Designing a nanobody against a Pseudomonas PqqD family protein

This site on a Pseudomonas PqqD family protein poses a mixed chemical problem. A binder must cover nonpolar side chains on a helical surface, satisfy backbone groups along a neighbouring strand, and accommodate acidic residues nearby. All structures and binding changes here are computed predictions, not measurements.

Target sequence: MPHLAANSHVIRSPELIATEMDGDIVMMHVRSGQYFGISGVGPRLWALLERPMTIEQMTNTIVSEYKVDEQTCRGDILIFVQALLDQGAAQII

Starting nanobody: DVQLVESGGGLVQPGGSLRLSCAASGFTFSRYNMGWFRQAPGKEREFIGAISSDGSKTYYAVSEKGRFTISRDNSKNTLYLQMNSLRPEDTAVYYCAAVPVGFVVTGEGSYSYWGQGTLVTVSS

Backbone model:
Amino acid sequence: MPHLAANSHVIRSPELIATEMDGDIVMMHVRSGQYFGISGVGPRLWALLERPMTIEQMTNTIVSEYKVDEQTCRGDILIFVQALLDQGAAQII
Amino acid sequence: DVQLVESGGGLVQPGGSLRLSCAASGFTFSRYNMGWFRQAPGKEREFIGAISSDGSKTYYAVSEKGRFTISRDNSKNTLYLQMNSLRPEDTAVYYCAAVPVGFVVTGEGSYSYWGQGTLVTVSS
């Protein structure tokens, strides 16, 4: 299982098929056929991961765009990104 | 270690009520949306409903038609499912599960952590 370090750069995995559906993104892992969806702030975070990003960079971007507490935001982003890594939807480079 | 432990299952007559509990440990409960699923024998696991991390929003499968109520108490790290007007078709193993904020709550593939389930039997 991939493990995030403070300075890890994360990028979304090329191994998923993703499609937008009423503001949500539905994703399917090509090899397993398993699917999941992201909503709310998730699609914005997914878009940021088109290029390599650290948790701090994503946090700074989200707090500049949304009215959210930075500490809470960082924690939520870390959990979200770790879940993407666990599902193979993102990777550490 | 992450644990989700369901309780409150058992045998109930049609028309009866049950309240299920899900005790969470090993993760920051208040940072996760929580969901309830069930699986009848021989069937695929199905979504029942979910509740947002702060408890401010709930989501229910259309099939439940207002019979079930989801709540949570973040001070006790506990998720609840109140089931009323139970029918034999509600017989299933009931699972609680945790999903990070930012994921769709209706798809089981989004969920990071799962309980082992509690059996509910509705029998005439």
């Amino acid at each position: 299982m991939p493990h995030l370090a403070a300075n890890s750069h994360v990028i979304r995995s090329p191994e998923l098929i993703a499609t937008e559906m009423d503001g949500d993104i539905v994703m399917m892992h090509v090899r397993s056929g398993q699917y999941f969806g992201i909503s709310g702030v998730g699609p914005r975070l997914w878009a940021l991961l088109e290029r390599p990003m650290t948790i701090e960079q994503m946090t700074n971007t989200i707090v500049s765009e949304y009215k959210v507490d930075e500490q809470t935001c960082r924690g939520d982003i870390l959990i979200f990104v770790q879940a993407l890594l666990d599902q193979g939807a993102a990777q550490i480079i | 270690d992450v644990q989700l432990v369901e309780s409150g299952g058992g045998l109930v007559q049609p028309g009866g009520s049950l309240r299920l509990s899900c005790a969470a440990s090993g993760f920051t409960f208040s940072r996760y949306n929580m969901g309830w699923f069930r699986q009848a024998p021989g069937k695929e696991r199905e979504f029942i409903g979910a509740i947002s991390s702060d408890g401010s929003k709930t989501y229910y499968a259309v099939s439940e038609k207002g019979r079930f109520t989801i709540s949570r108490d973040n001070s006790k790290n506990t998720l609840y499912l109140q089931m009323n007007s139970l029918r034999p078709e509600d017989t299933a193993v009931y699972y609680c599960a945790a999903v990070p904020v930012g994921f769709v709550v209706t798809g089981e593939g989004s969920y990071s952590y799962w309980g082992q389930g509690t059996l509910v039997t509705v029998s005439s």

Numbering is sequential along each chain, without an antibody scheme. The binder's CDR1 loop meets the target helix bearing D76 and I79, while CDR3 spans that helix and the strand around target G37. Each variant edits the current lead, the best binder so far.

The first variant is R31H. Binder R31 forms a salt bridge with target D76, hydrogen bonds to the T72 backbone, and rests against G75 and I79. For binding to the target, the edit is predicted to be beneficial, and it is carried forward. Histidine touches target T72, G75 and I79 and hydrogen bonds to D76, while binder V101 gains contact with D76. A compact polar ring may let both loops settle against the helix.

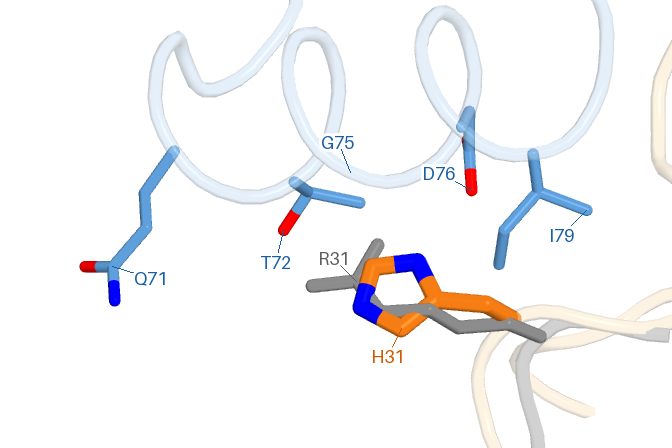
R31H near target T72, G75, D76 and I79, with the old side chain gray, the new one orange and target residues blue. Throughout, dashed lines are the polar contacts of just the one model drawn; the text follows the consensus of the predictions, so the two can differ.

Next, F103R is paired with S110F. Binder F103 sits among target F36, I38, F80, A83 and L84, and binder S110 hydrogen bonds to the target G37 backbone. Engineered into the current lead, the pair greatly loosens predicted binding. No reliable bound arrangement emerges. Burying a charge among nonpolar residues is probably costly, although either edit could be responsible.

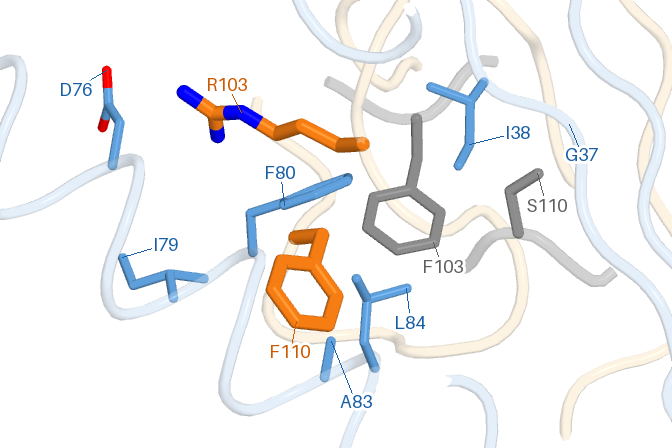
F103R and S110F with target G37, I38, F80, A83 and L84.

Y32L replaces a binder tyrosine that leans on target I79. The predicted interface is much worse than that of the current lead. The binder's placement becomes uncertain. Leucine is also hydrophobic, so the flat ring or its hydroxyl may be what matters.

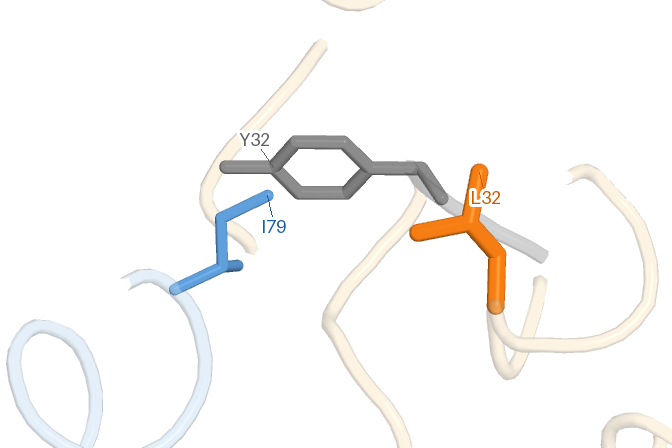
Y32L beside target I79.

V101P changes the binder valine touching target D76. In this lead, the edit is predicted to be strongly detrimental to binding. There is no dependable structure to inspect. Proline restricts the backbone, perhaps in a way that this version of the loop cannot accommodate.

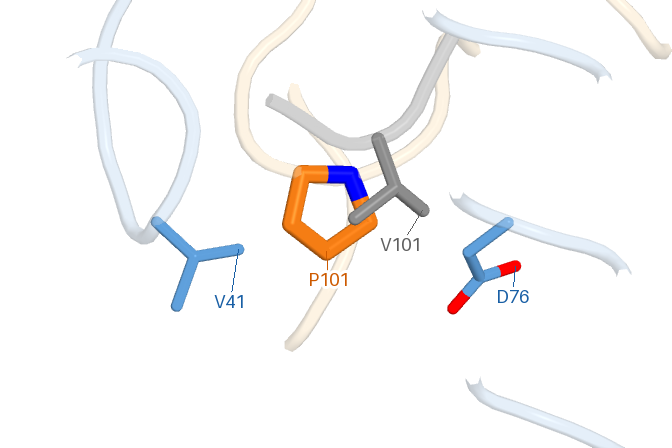
V101P near target V41 and D76.

V104R alters a binder residue that touches target D24, G37 and I38 and shares a backbone hydrogen bond with G37. Built into the current lead, it greatly tightens predicted binding, and it is kept alongside H31. Arginine retains those contacts and adds a salt bridge with target D24. Giving that carboxylate a positive partner probably explains the gain.

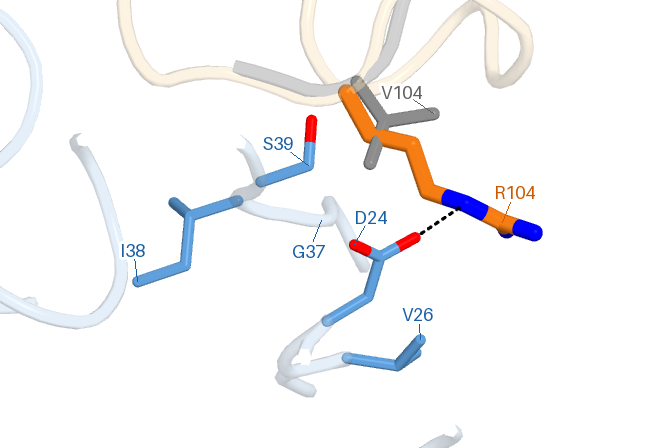
V104R with target D24, G37 and I38.

P100V and F103W change the binder proline against target I79 and the phenylalanine in the target's nonpolar patch. The computed interface falls far below that of the current lead. Neither new residue can be placed reliably. Tryptophan may be too bulky, or valine may relax a useful bend in the loop.

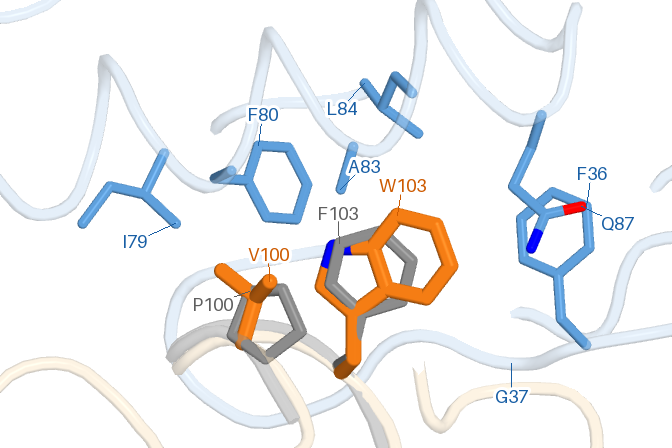
P100V and F103W with target F36, I79, F80, A83 and L84.

H31I replaces the binder histidine that lies on the target helix and hydrogen bonds to D76. The predicted effect on binding is highly detrimental. The modelled complex is too uncertain to interpret, but isoleucine's branched side chain cannot make that hydrogen bond and may also fit poorly.

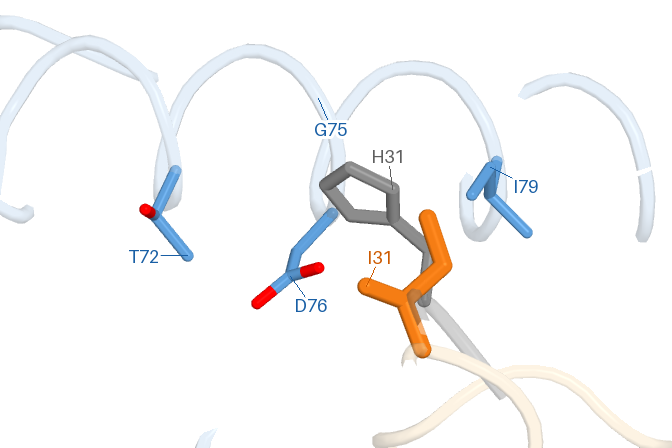
H31I beside target T72, G75, D76 and I79.

S110F now appears alone, changing the binder serine bonded to the target G37 backbone. Introduced into the current lead, it sharply weakens predicted binding. The ring lies against target Y35, F36 and G37, but the hydrogen bond is gone. Added surface contact apparently does not repay the loss of a small, well-placed hydroxyl.

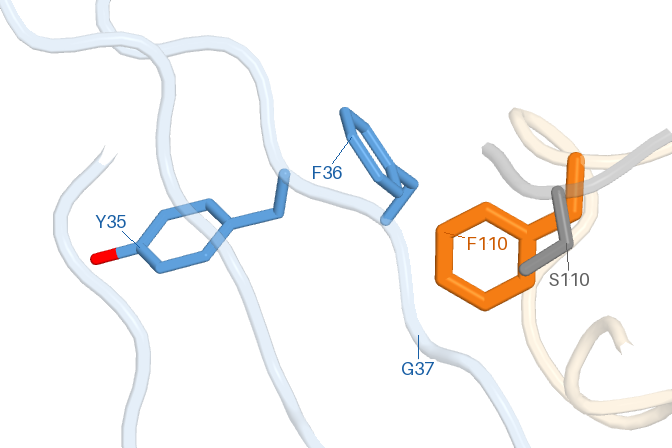
S110F against target Y35, F36 and G37.

H31K comes with G102S. Binder H31 contacts target T72, G75, D76 and I79, while binder G102 shares a backbone hydrogen bond with target S39. The interface is expected to be far poorer than the current lead's. No trustworthy arrangement is available to separate the edits. Lysine could complement target D76 in charge, but may lack the shape that histidine offers.

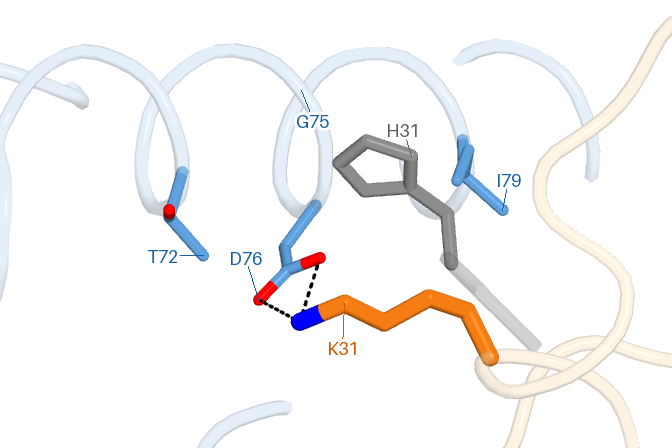
H31K near target T72, G75, D76 and I79.

G102A and R104K alter the binder glycine bonded to target S39 and the arginine paired with target D24. For binding, the combination is predicted to be very detrimental. Yet both backbone hydrogen bonds survive, lysine keeps the salt bridge, and alanine reaches target V41 and F80. The contacts do not explain this loss.

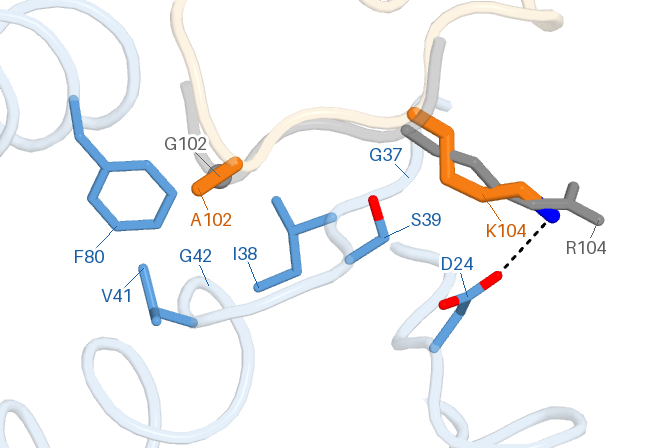
G102A and R104K with target D24, G37, S39, V41 and F80.

F103I changes only the binder ring nestled among target F36, I38, F80, A83 and L84. Placed in the current lead, it greatly loosens modelled binding. The binder has no well-defined position on the target. Hydrophobicity alone seems insufficient here, since a shorter, branched side chain cannot reproduce a phenyl ring's shape.

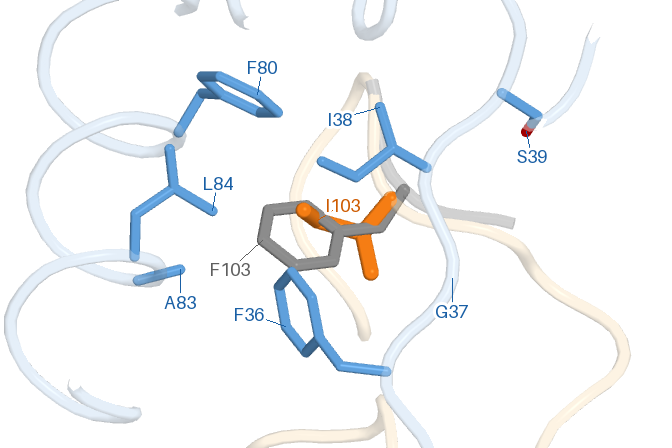
F103I among target F36, I38, F80, A83 and L84.

G102H is combined with R104Y, at the binder positions that bond to target S39 and bridge to target D24. The predicted interface is much worse than the current lead's, and its geometry is uncertain. Tyrosine cannot form the salt bridge, a plausible cost, but histidine's part is not isolated.

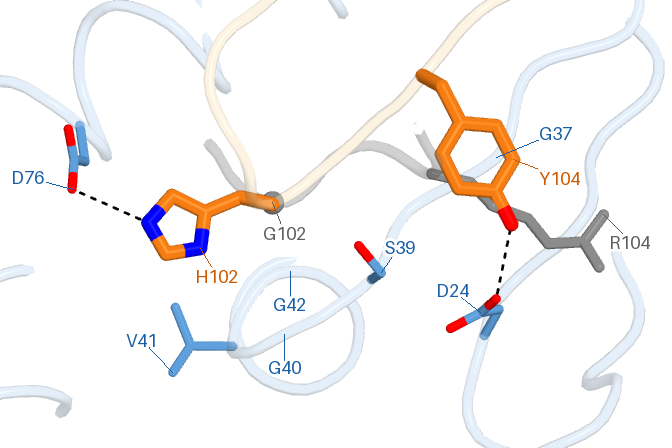
G102H and R104Y with target D24, G37, S39 and V41.

H31R and S110N replace the binder side chains that hydrogen bond to target D76 and G37. Together they are predicted to be strongly detrimental. Arginine regains its links to target T72 and D76, while binder V101 loses contact with D76. Asparagine keeps the bond to target G37 and touches F36. Undoing the earlier histidine gain probably contributes, though asparagine may carry its own cost.

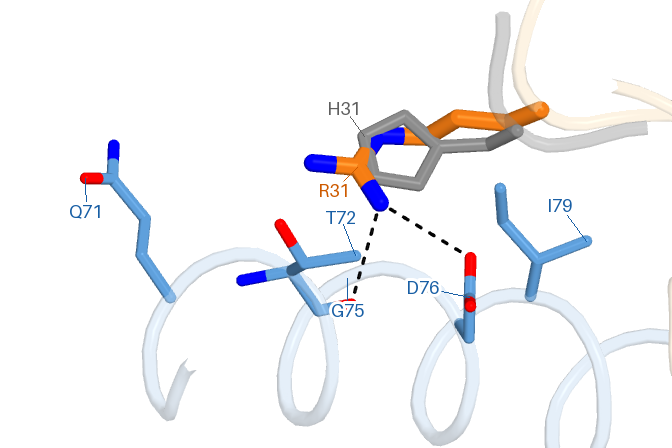
H31R beside target T72, D76 and I79.

G102S is now made alone, at the binder glycine paired with the target S39 backbone. Engineered into the current lead, it loosens predicted binding considerably. Serine keeps that bond and touches target F80, while binder H31 loses contact with target T72. With the rest of the loop unchanged, a side chain here may shift how the binder sits.

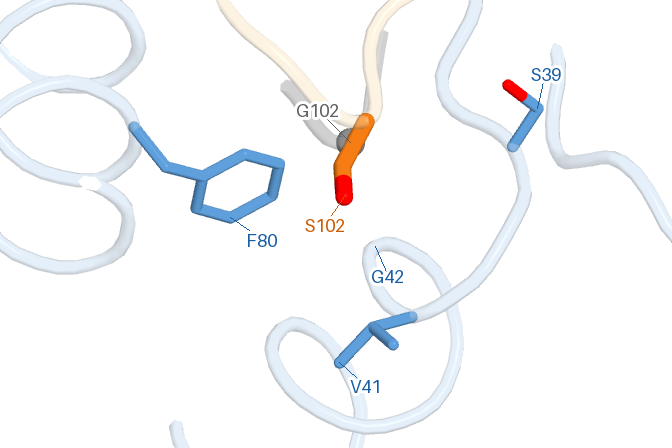
G102S near target S39, V41, G42 and F80.

V101P and G102H change adjacent binder residues, which contact target D76 and S39 respectively. The predicted interface is better than that of the current lead, and both edits are carried forward. Proline touches target D76 and I79. Histidine keeps the backbone bond to target S39 and lies against V41, G42 and F80, while binder P100 moves from target I79 to A83. Each edit appeared earlier in a losing variant, which suggests cooperation: proline may shape the loop so that histidine fits.

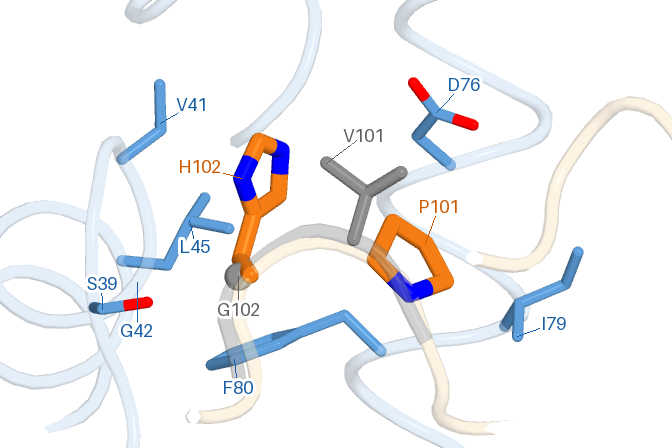
V101P and G102H with target S39, V41, G42, D76, I79 and F80.

P101V restores valine where the binder proline meets target D76 and I79, leaving binder H102 in place. For predicted binding, the reversal is highly detrimental. Valine touches only target D76, and binder P100 returns from target A83 to I79. Although binder H102 gains a hydrogen bond to the target V41 backbone, it appears to need proline beside it.

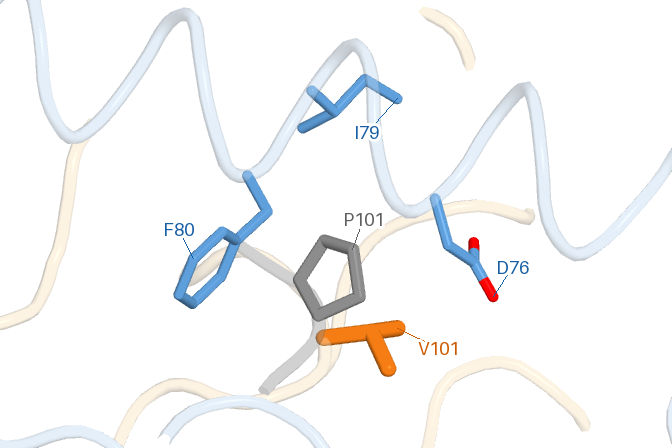
P101V near target D76, I79 and F80.

P101D and G109N change that same proline and a binder glycine whose backbone hydrogen bonds to target Q87. Added to the current lead, they greatly weaken predicted binding. Aspartate puts a negative charge near target D76, and binder H31 loses its hydrogen bond there. Asparagine keeps the link to target Q87 and bonds to the Y35 backbone, but binder S110 loses its bond to target G37. Charge repulsion is a likely contributor, though the edits are not separated.

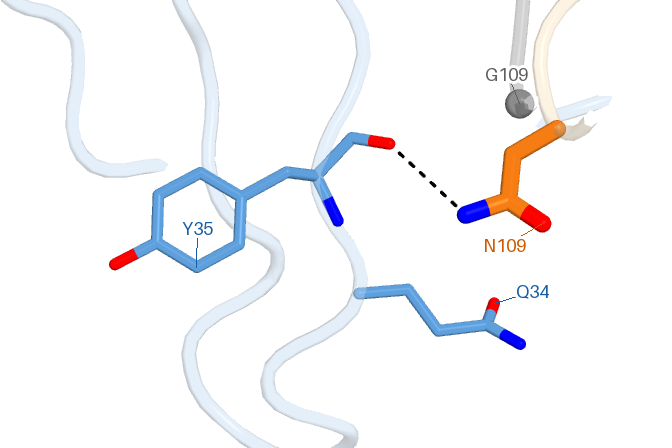
G109N beside target Q34 and Y35.

F103L puts leucine in place of the binder ring that spans the target's nonpolar patch. The computed interface is far worse than the current lead's. Leucine retains contact only with target F80, losing F36, I38, A83 and L84. It seems to lack the reach to join strand and helix.

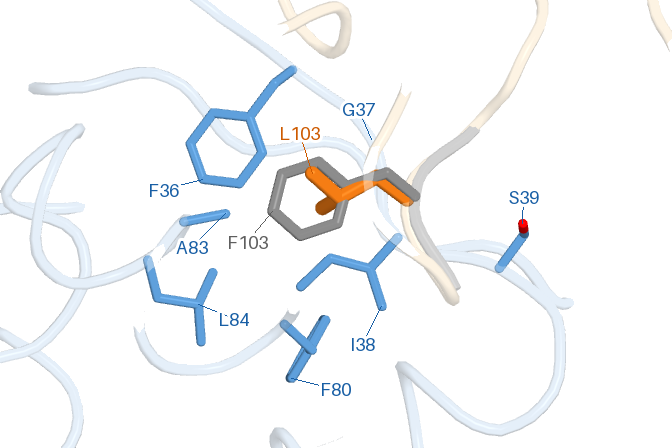
F103L among target F36, I38, F80, A83 and L84.

S110I replaces the binder serine whose hydroxyl bonds to the target G37 backbone. The edit is predicted to be severely detrimental to binding. No dependable complex results. Like phenylalanine, isoleucine adds bulk and removes the hydroxyl, which probably suits this strand edge poorly.

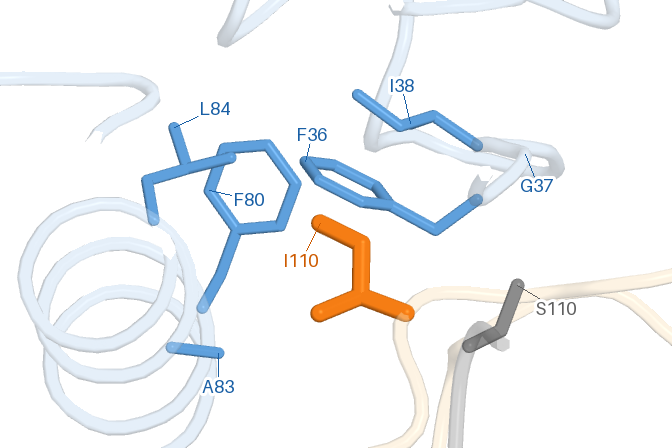
S110I near target F36, G37 and I38.

The best design overall carries R31H, V101P, G102H and V104R. It is predicted to bind far better than the starting nanobody, and its interface is modelled with confidence.

Final sequence: DVQLVESGGGLVQPGGSLRLSCAASGFTFSHYNMGWFRQAPGKEREFIGAISSDGSKTYYAVSEKGRFTISRDNSKNTLYLQMNSLRPEDTAVYYCAAVPPHFRVTGEGSYSYWGQGTLVTVSS

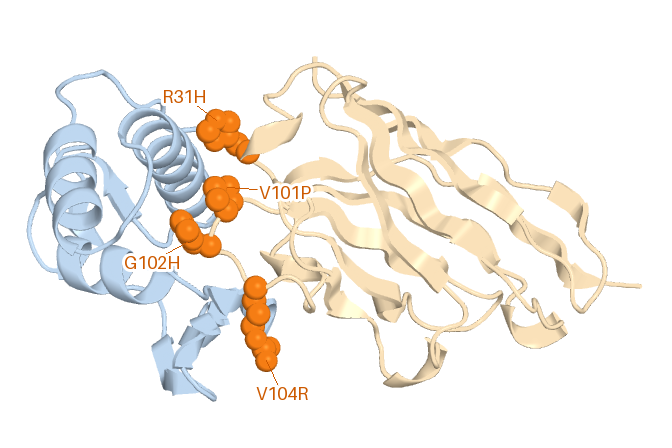
The whole final complex, with the target pale blue, the binder pale orange and side chains that differ from the start as orange spheres.

The predictions favor a binder centred on phenylalanine at position 103, joining target F36 and I38 on the strand to F80, A83 and L84 on the helix. On either side, the backbones of binder residues 102 and 104 hydrogen bond to target S39 and G37. Arginine is preferred at 104, where it pairs with target D24, and proline at 101 and histidine at 102 are favored as a unit.

Around this core, the predictions favor a compact polar histidine at binder 31 facing target D76, tyrosine at 32 against target I79, and a small serine at 110 bonded to target G37. Binder P100 and G109 contact target A83 and Q87, though neither is edited alone. The predictions argue against aliphatic replacements for the rings at binder 31, 32 and 103, bulky nonpolar groups at 110, changing 101 or 102 without its partner, and probably negative charge near target D76. Extra contacts appear to help only when the loop's shape and its polar pairings also suit the target.